The target was an NlpC/P60 domain-containing protein from Macrococcus.

Target sequence: MKKLLLAAVTSALVFTSVPTHDADAATKKTTTYKYKKNKKHKKYNSYNVASVARSIAANRVYVYGANNRYAVDCSAFAQQVMRAMGKSIPRTTYAQMAAGKRVYNPRPGDLVYFNGGSHVGVYIGNGRMVDALNPRAGVGERSIKYFYGTVTGYYRF

Starting minibinder sequence: ESEMDEYYRYMKQKYEKAKKERKRLRKSGASKKFKKNFEKVFERFKKYFEKVKAKYEEYKREQ

Co-folded model of the target and the binder:
């Protein structure tokens, strides 16, 4: 109800927060002789995912149903970030959740879904996400804690 | 139009699109596991949307 109407306020709070990096417990080894493969693996760590998500967000406006290099909705933005990280995910939030694996200890690069699965953001660690929210709040970095919505879950691809 | 009206319209649009996607997927060659997962996700959203709709109807009655 009222918390669903205050997304723009949450967005302002997200802009004032400084992101911090999580330890990457999932990447324990690399093969140095496969330099190009190692660079693709580094796309998944918190620095790469946050940098990629922020870069894409800076060049997008929010438009419901849009999926192009100028305009996105929430699931299209997630799709574009994930594609830049070397992963293909479905177009809609519901299909994304159906294809992904539910996780309970999220890490940067996981997707966070809200409000029964109607909204999605890209988790970048330390309780923060980058998402395409609505025309007023646009595409940007936000705090999950102060987001007006209920977390449905985190999904890994 | 109020923010509540805009939000309800948005959620209704998402729900209608989810229903169409569900129908399409049931007829598709997608895997049994994917279809089963989608049904679970759809039922969770349906329950959530019903709550949003009830809140919206209450809001409209109070205007």

All structures and binding effects described here were predicted by computation, not measured in a laboratory.

## Design 1: F45N

Introduced into the starting binder, F45N was predicted to tighten binding. On binder helix 2, F45 had rested against target Y94, G116 and S118. In a shifted pose, the smaller asparagine stayed against Y94 and formed a hydrogen bond to it, suggesting that this site suited a compact polar group better than a bare aromatic ring. This variant became the working design.

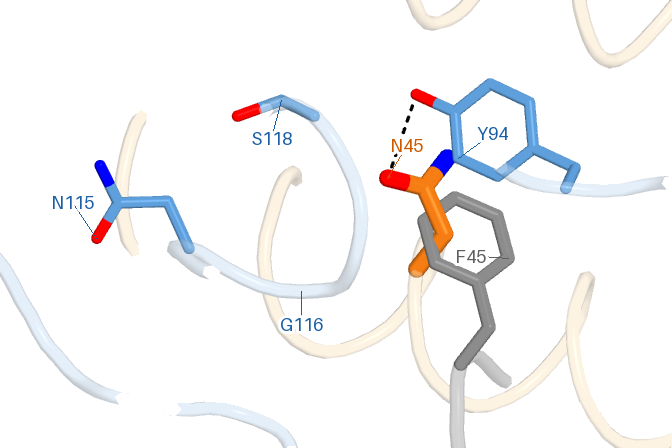
F45N with target Y94, N115, G116 and S118, showing the old side chain in gray, the new one in orange and target residues in blue. These views use one predicted model apiece and draw its polar contacts as dashes; the description keeps to bonds found in a majority of the models.

## Design 2: R44M

Following R44M, the complex showed improved predicted binding. R44, on helix 2, had contacted target T152 and hydrogen-bonded to Y155, but lay near the positive charge of target R102. Methionine instead settled against target M97 and T152, and relief of charge repulsion probably outweighed the lost bond. As the pose shifted, binder K14 exchanged its hydrogen bond to the target S118 backbone for one between its own backbone and target Y94, while binder N45 bonded to the target G116 backbone. R44M was carried forward with F45N.

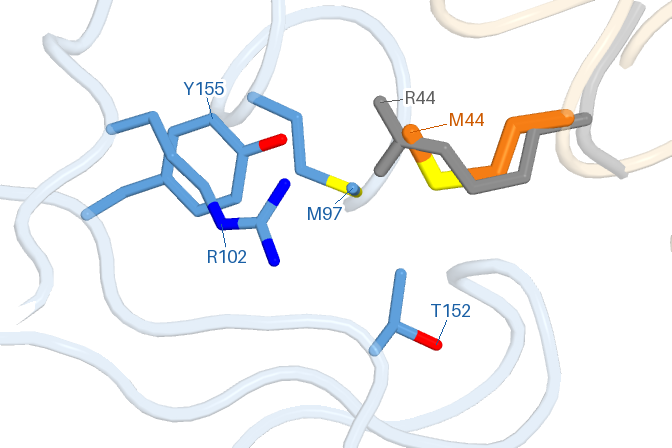
R44M with target M97, R102, T152 and Y155.

## Design 3: K55E

For this binder, K55E was predicted to hinder binding. Neither residue at this helix 2 position made persistent contact with the target, so local contacts did not explain the result. The charge reversal came with a pose shift that restored the bond from binder K14 to target S118 but separated binder Y10 from target Y64. K55 was retained.

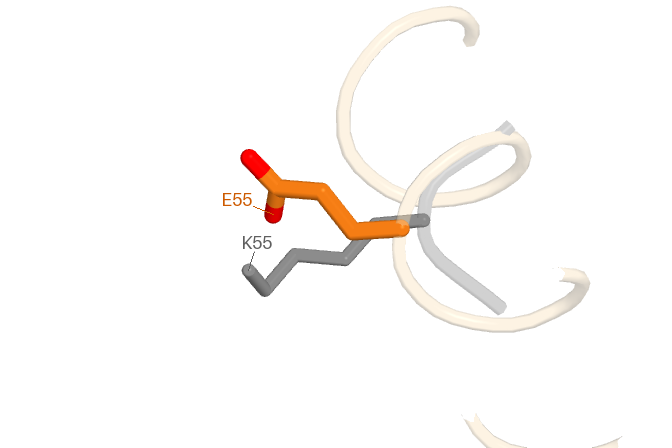
K55E, with no target residue near enough to be shown.

## Design 4: M44E

The M44E variant was predicted to be an impaired binder. Glutamate gave up methionine's contacts with target M97 and T152 and found no lasting partner. Although target R102 had been near this position, no salt bridge formed, and the site appeared to favor nonpolar packing over either charge. The working design kept M44.

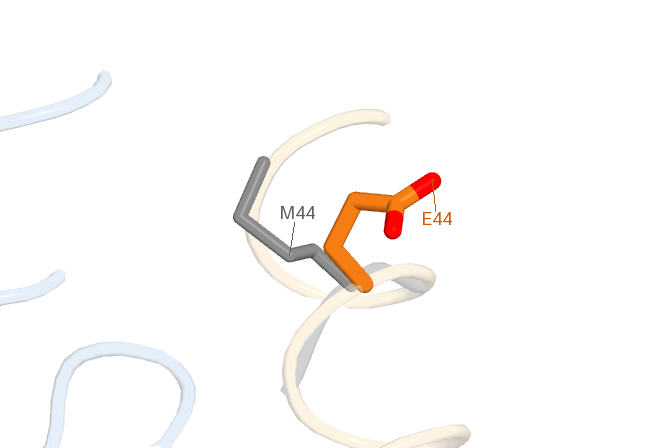
M44E, with the previous binder superposed on the new pose and no target residue within drawing range.

## Design 5: F34Q

With F34Q, predicted binding was much worse. On helix 2, F34 had covered A95, A98 and A99, a patch of helical alanines on the target, whereas glutamine only grazed A98. Binder Y10 and M11 also lost their contacts with the target as the pose moved. A flexible polar chain was probably a poor replacement for a flat ring over these methyl groups, and the substitution was dropped.

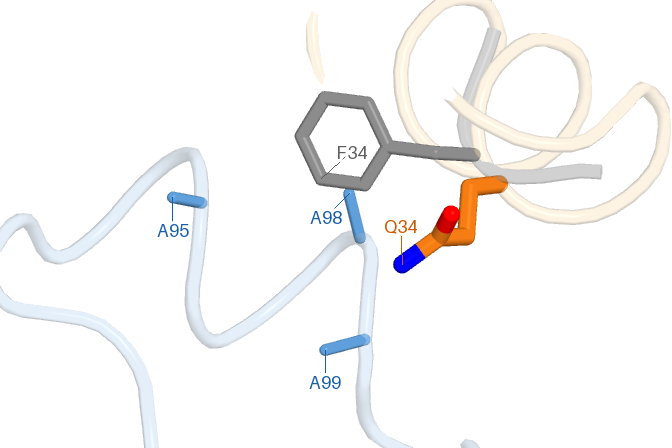
F34Q with target A95, A98 and A99.

## Design 6: F38M

Put simply, F38M was predicted to make the binder hold the target far less tightly. One helical turn from F34, binder F38 had lain against target Y94, A95 and A98. Methionine kept only marginal contact with A98, and binder Y10 lost its hold on target Y64 and S118. Hydrophobicity alone seemed insufficient here, pointing to a role for the ring's shape. F38 was retained.

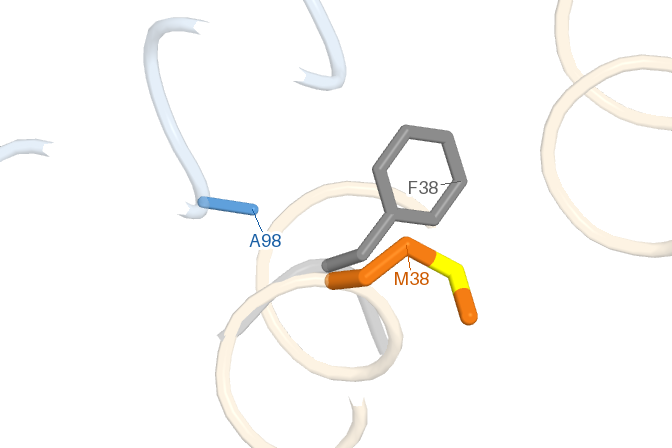
F38M with target A98, the previous binder overlaid on the new pose.

## Design 7: M11T

Introduced into the working design, M11T greatly loosened predicted binding. M11, on helix 1, had contacted target S118, but the short, branched threonine made no stable contact, possibly for lack of reach. Binder Y10 left target Y64 and S118 for T16, and binder Y7 met target V9 and A12. These new contacts apparently did not compensate, and M11T was discarded.

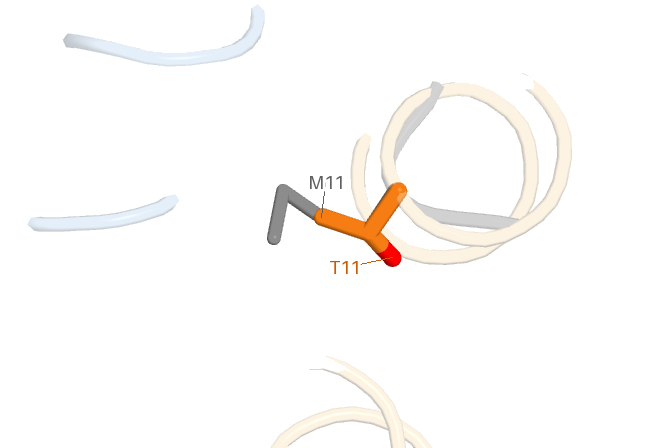
M11T, with the previous binder superposed on the new pose and no target residue close enough to appear.

## Design 8: F38Y

Following F38Y, the complex showed essentially unchanged predicted binding. Tyrosine preserved the contacts with target Y94, A95 and A98, consistent with a need for an aromatic ring and tolerance of an added hydroxyl. The hydrogen bond between the binder K14 backbone and target Y94 disappeared without evident cost. The working design kept F38.

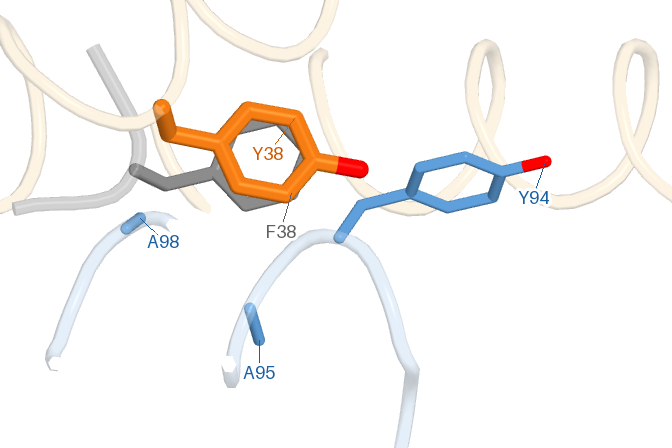
F38Y with target Y94, A95 and A98.

## Design 9: M4Q

For this binder, M4Q was predicted to be roughly binding-neutral. M4, near the start of helix 1, had no consistent target partner in the working design, and glutamine acquired none. This probably explained why greater polarity mattered little. The substitution was not carried forward.

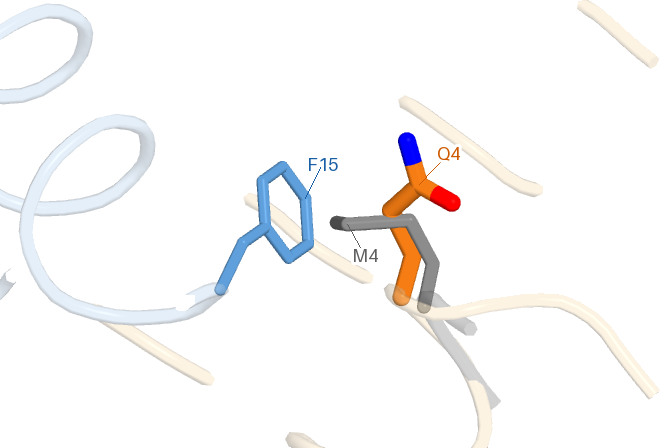
M4Q with target F15, the previous binder overlaid on the new pose.

## Design 10: A18T

The A18T variant was predicted to be a severely impaired binder. Both residues at this helix 1 position contacted target Y94, but with threonine the pose shifted. Binder Y10, K14 and N45 lost their hydrogen bonds to target S118, Y94 and G116, respectively, although K14 gained one to S118. The larger, branched side chain may have disturbed a close fit around Y94. A18 was retained.

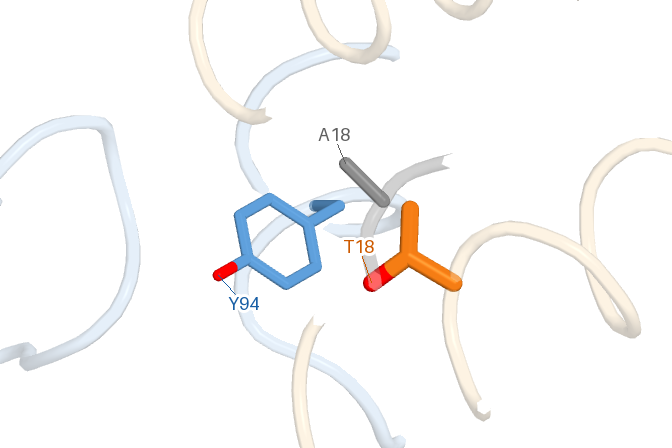
A18T with target Y94.

## Design 11: K14Y

With K14Y, predicted binding was much worse. On helix 1, K14 had lain along target Y94 and S118. Tyrosine kept this packing, reached target F15 and G117, and hydrogen-bonded to T93 and the backbones of G117 and S118. However, its own backbone did not bond to Y94, and binder Y10 parted from target Y64. The richer local contacts did not explain the decline, though fitting the bulky ring may have compromised the wider pose. K14Y was discarded.

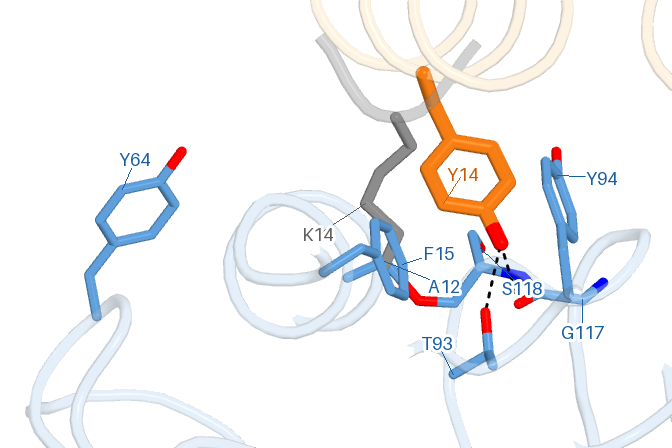
K14Y with target A12, F15, Y64, T93, Y94, G117 and S118.

## Design 12: E3Q

In short, E3Q was predicted to leave the binder holding the target about as before. Neither glutamate nor glutamine engaged the target persistently from this early helix 1 position, suggesting that the negative charge contributed little. The working design kept E3.

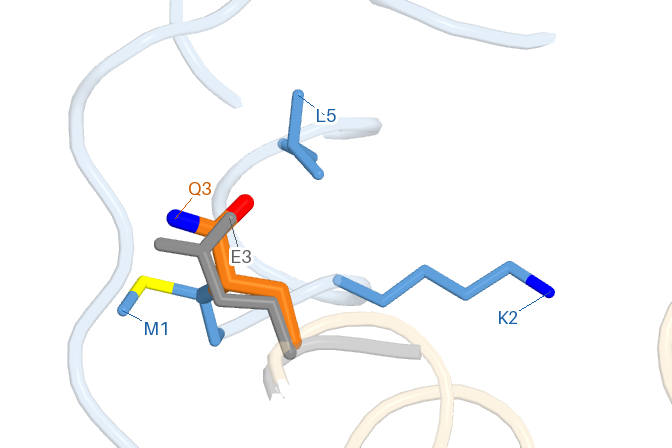
E3Q with target M1, K2 and L5, the previous binder superposed on the new pose.

## Design 13: M4L

Introduced into the working design, M4L approximately preserved predicted binding. Unlike methionine, leucine contacted target L6, and the shifted pose brought binder K55 against target L5. Extra packing near the target's N-terminus thus appeared to offer little net benefit. M4L was not adopted.

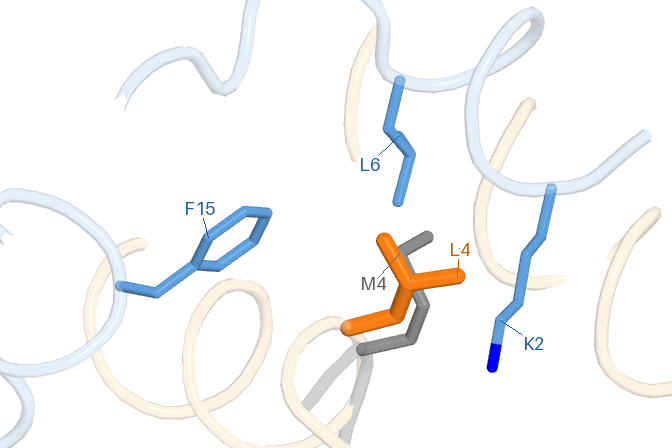
M4L with target K2, L6 and F15, the previous binder overlaid on the new pose.

## Design 14: N45E

Following N45E, the complex showed impaired predicted binding. In the working design, N45 had rested on target Y94 and hydrogen-bonded to the G116 backbone. Glutamate touched both residues but bonded to Y94 instead, while binder Y10 lost contact with target Y64. Glutamate is longer, charged and lacks asparagine's side-chain hydrogen-bond donor, any of which could have suited this loop less well. N45 was retained.

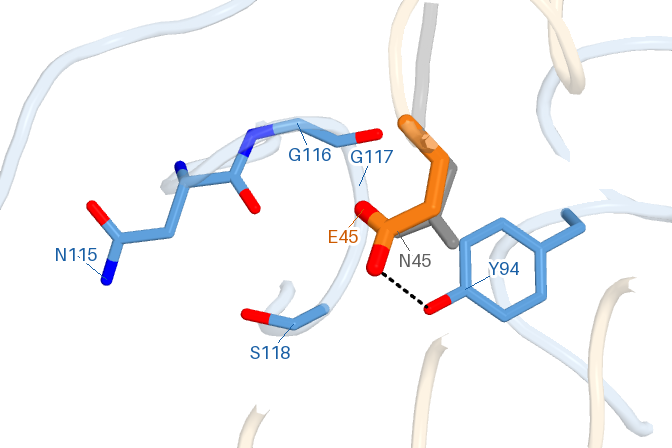
N45E with target Y94, N115, G116, G117 and S118.

## Design 15: M44W

For this binder, M44W was predicted to hinder binding severely. Tryptophan maintained contact with target T152 but leaned on R102 in place of M97, and the binder K14 backbone lost its bond to target Y94. Together with the arginine and glutamate results, this suggested that position 44 favored an uncharged, flexible side chain of moderate size. The working design kept M44.

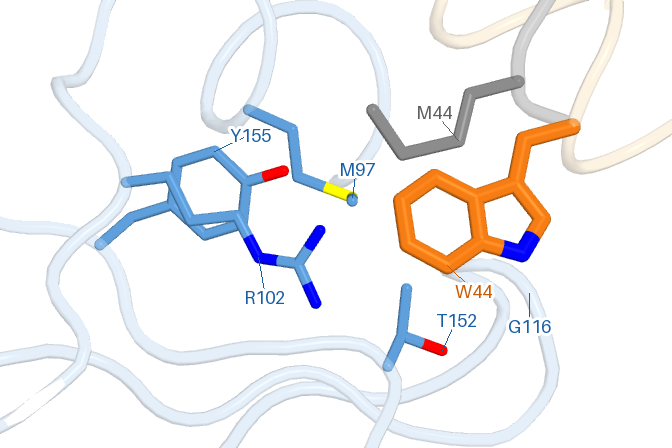
M44W with target M97, R102, G116, T152 and Y155.

## Design 16: E3D, E6K and F38L

The variant combining E3D, E6K and F38L was predicted to be an impaired binder. Positions 3 and 6 on helix 1 had no lasting target contacts before or after. L38 retained contact with target A98 but not Y94 or A95. In the shifted pose, binder L25 and F42 reached target A95 and Y94, respectively, while binder Y10 and M11 lost their contacts. Removal of the ring was a plausible cause, given F38M, but the substitutions were not tested separately. None was carried forward.

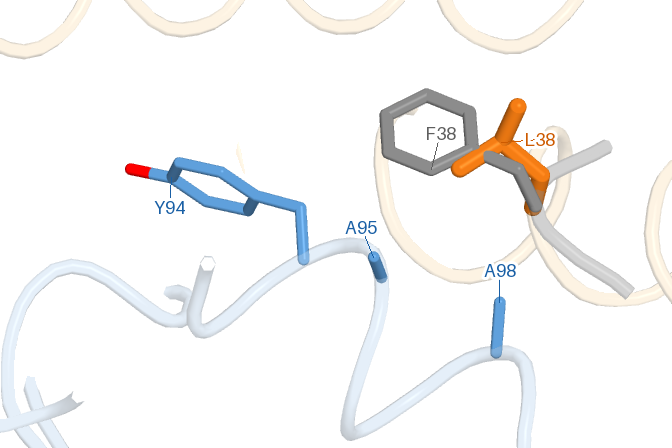
F38L with target Y94, A95 and A98.

## Design 17: M11E, K14M and F34Y

With M11E, K14M and F34Y together, predicted binding was better. E11 replaced methionine's packing against target S118 with a hydrogen bond. M14, unbranched like lysine but uncharged, preserved the contacts with target Y94 and S118 and the bond from its own backbone to Y94. Y34 kept a ring over target A98 and A99 and hydrogen-bonded to the A95 backbone. Binder N45 also gained a backbone-to-backbone bond with target G116. Adding polar contacts within the existing pose may have produced the gain, but no single substitution could be credited. All three were adopted.

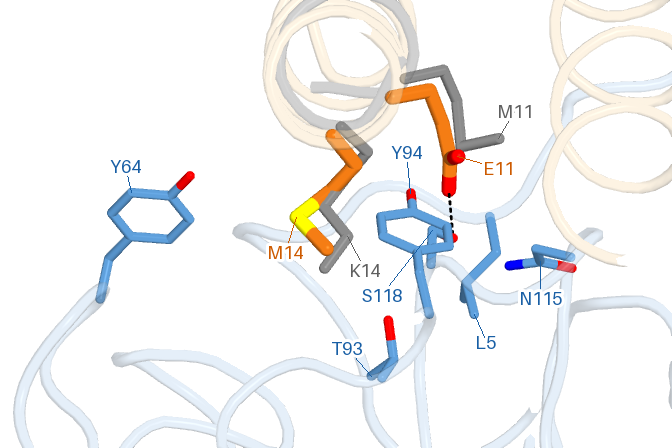
K14M and M11E with target L5, Y64, T93, Y94, N115 and S118.

## Final design and target preferences

Design 17 was the best overall. It carried M11E, K14M, F34Y, R44M and F45N, was predicted to bind far better than the starting binder, and had a confidently modelled interface.

Final sequence: ESEMDEYYRYEKQMYEKAKKERKRLRKSGASKKYKKNFEKVFEMNKKYFEKVKAKYEEYKREQ

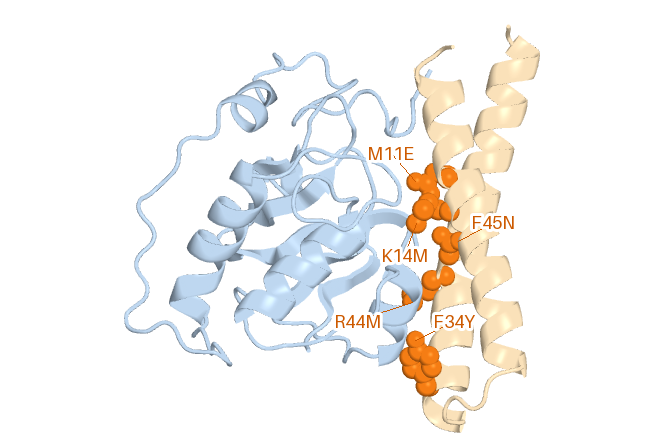
The final complex, with the target in pale blue, the binder in pale orange and side chains that differ from the start as orange spheres.

The predictions favored a binder that gathered both helices around target Y94 and covered the adjoining A95, A98 and A99 with aromatic rings. Phenylalanine or tyrosine served at binder positions 34 and 38. Against target Y94, alanine was preferred to threonine at position 18, and unbranched lysine or methionine to tyrosine at 14. Position 44 favored methionine near target M97 and T152, and position 45 favored asparagine, which could link target Y94 and the G116 backbone.

At target S118, the predictions favored a binder residue 11 long enough to make contact, as methionine and glutamate did. Binder Y10 spanned target Y64 and S118, and every design that lost either contact had worse predicted binding, although Y10 itself was never varied. Binder E21, N37, V41 and Y48 also remained untested, contacting target residues that included T92, A98, M97 and N115, respectively.

The predictions argued against removing the rings at binder positions 34 and 38, placing threonine at 11 or 18, adding a bulky ring at 14 or 44, placing either charge at 44, and using glutamate at 45 or 55. Single substitutions at positions 3 and 4 made little difference, and additional contacts alone did not ensure better predicted binding.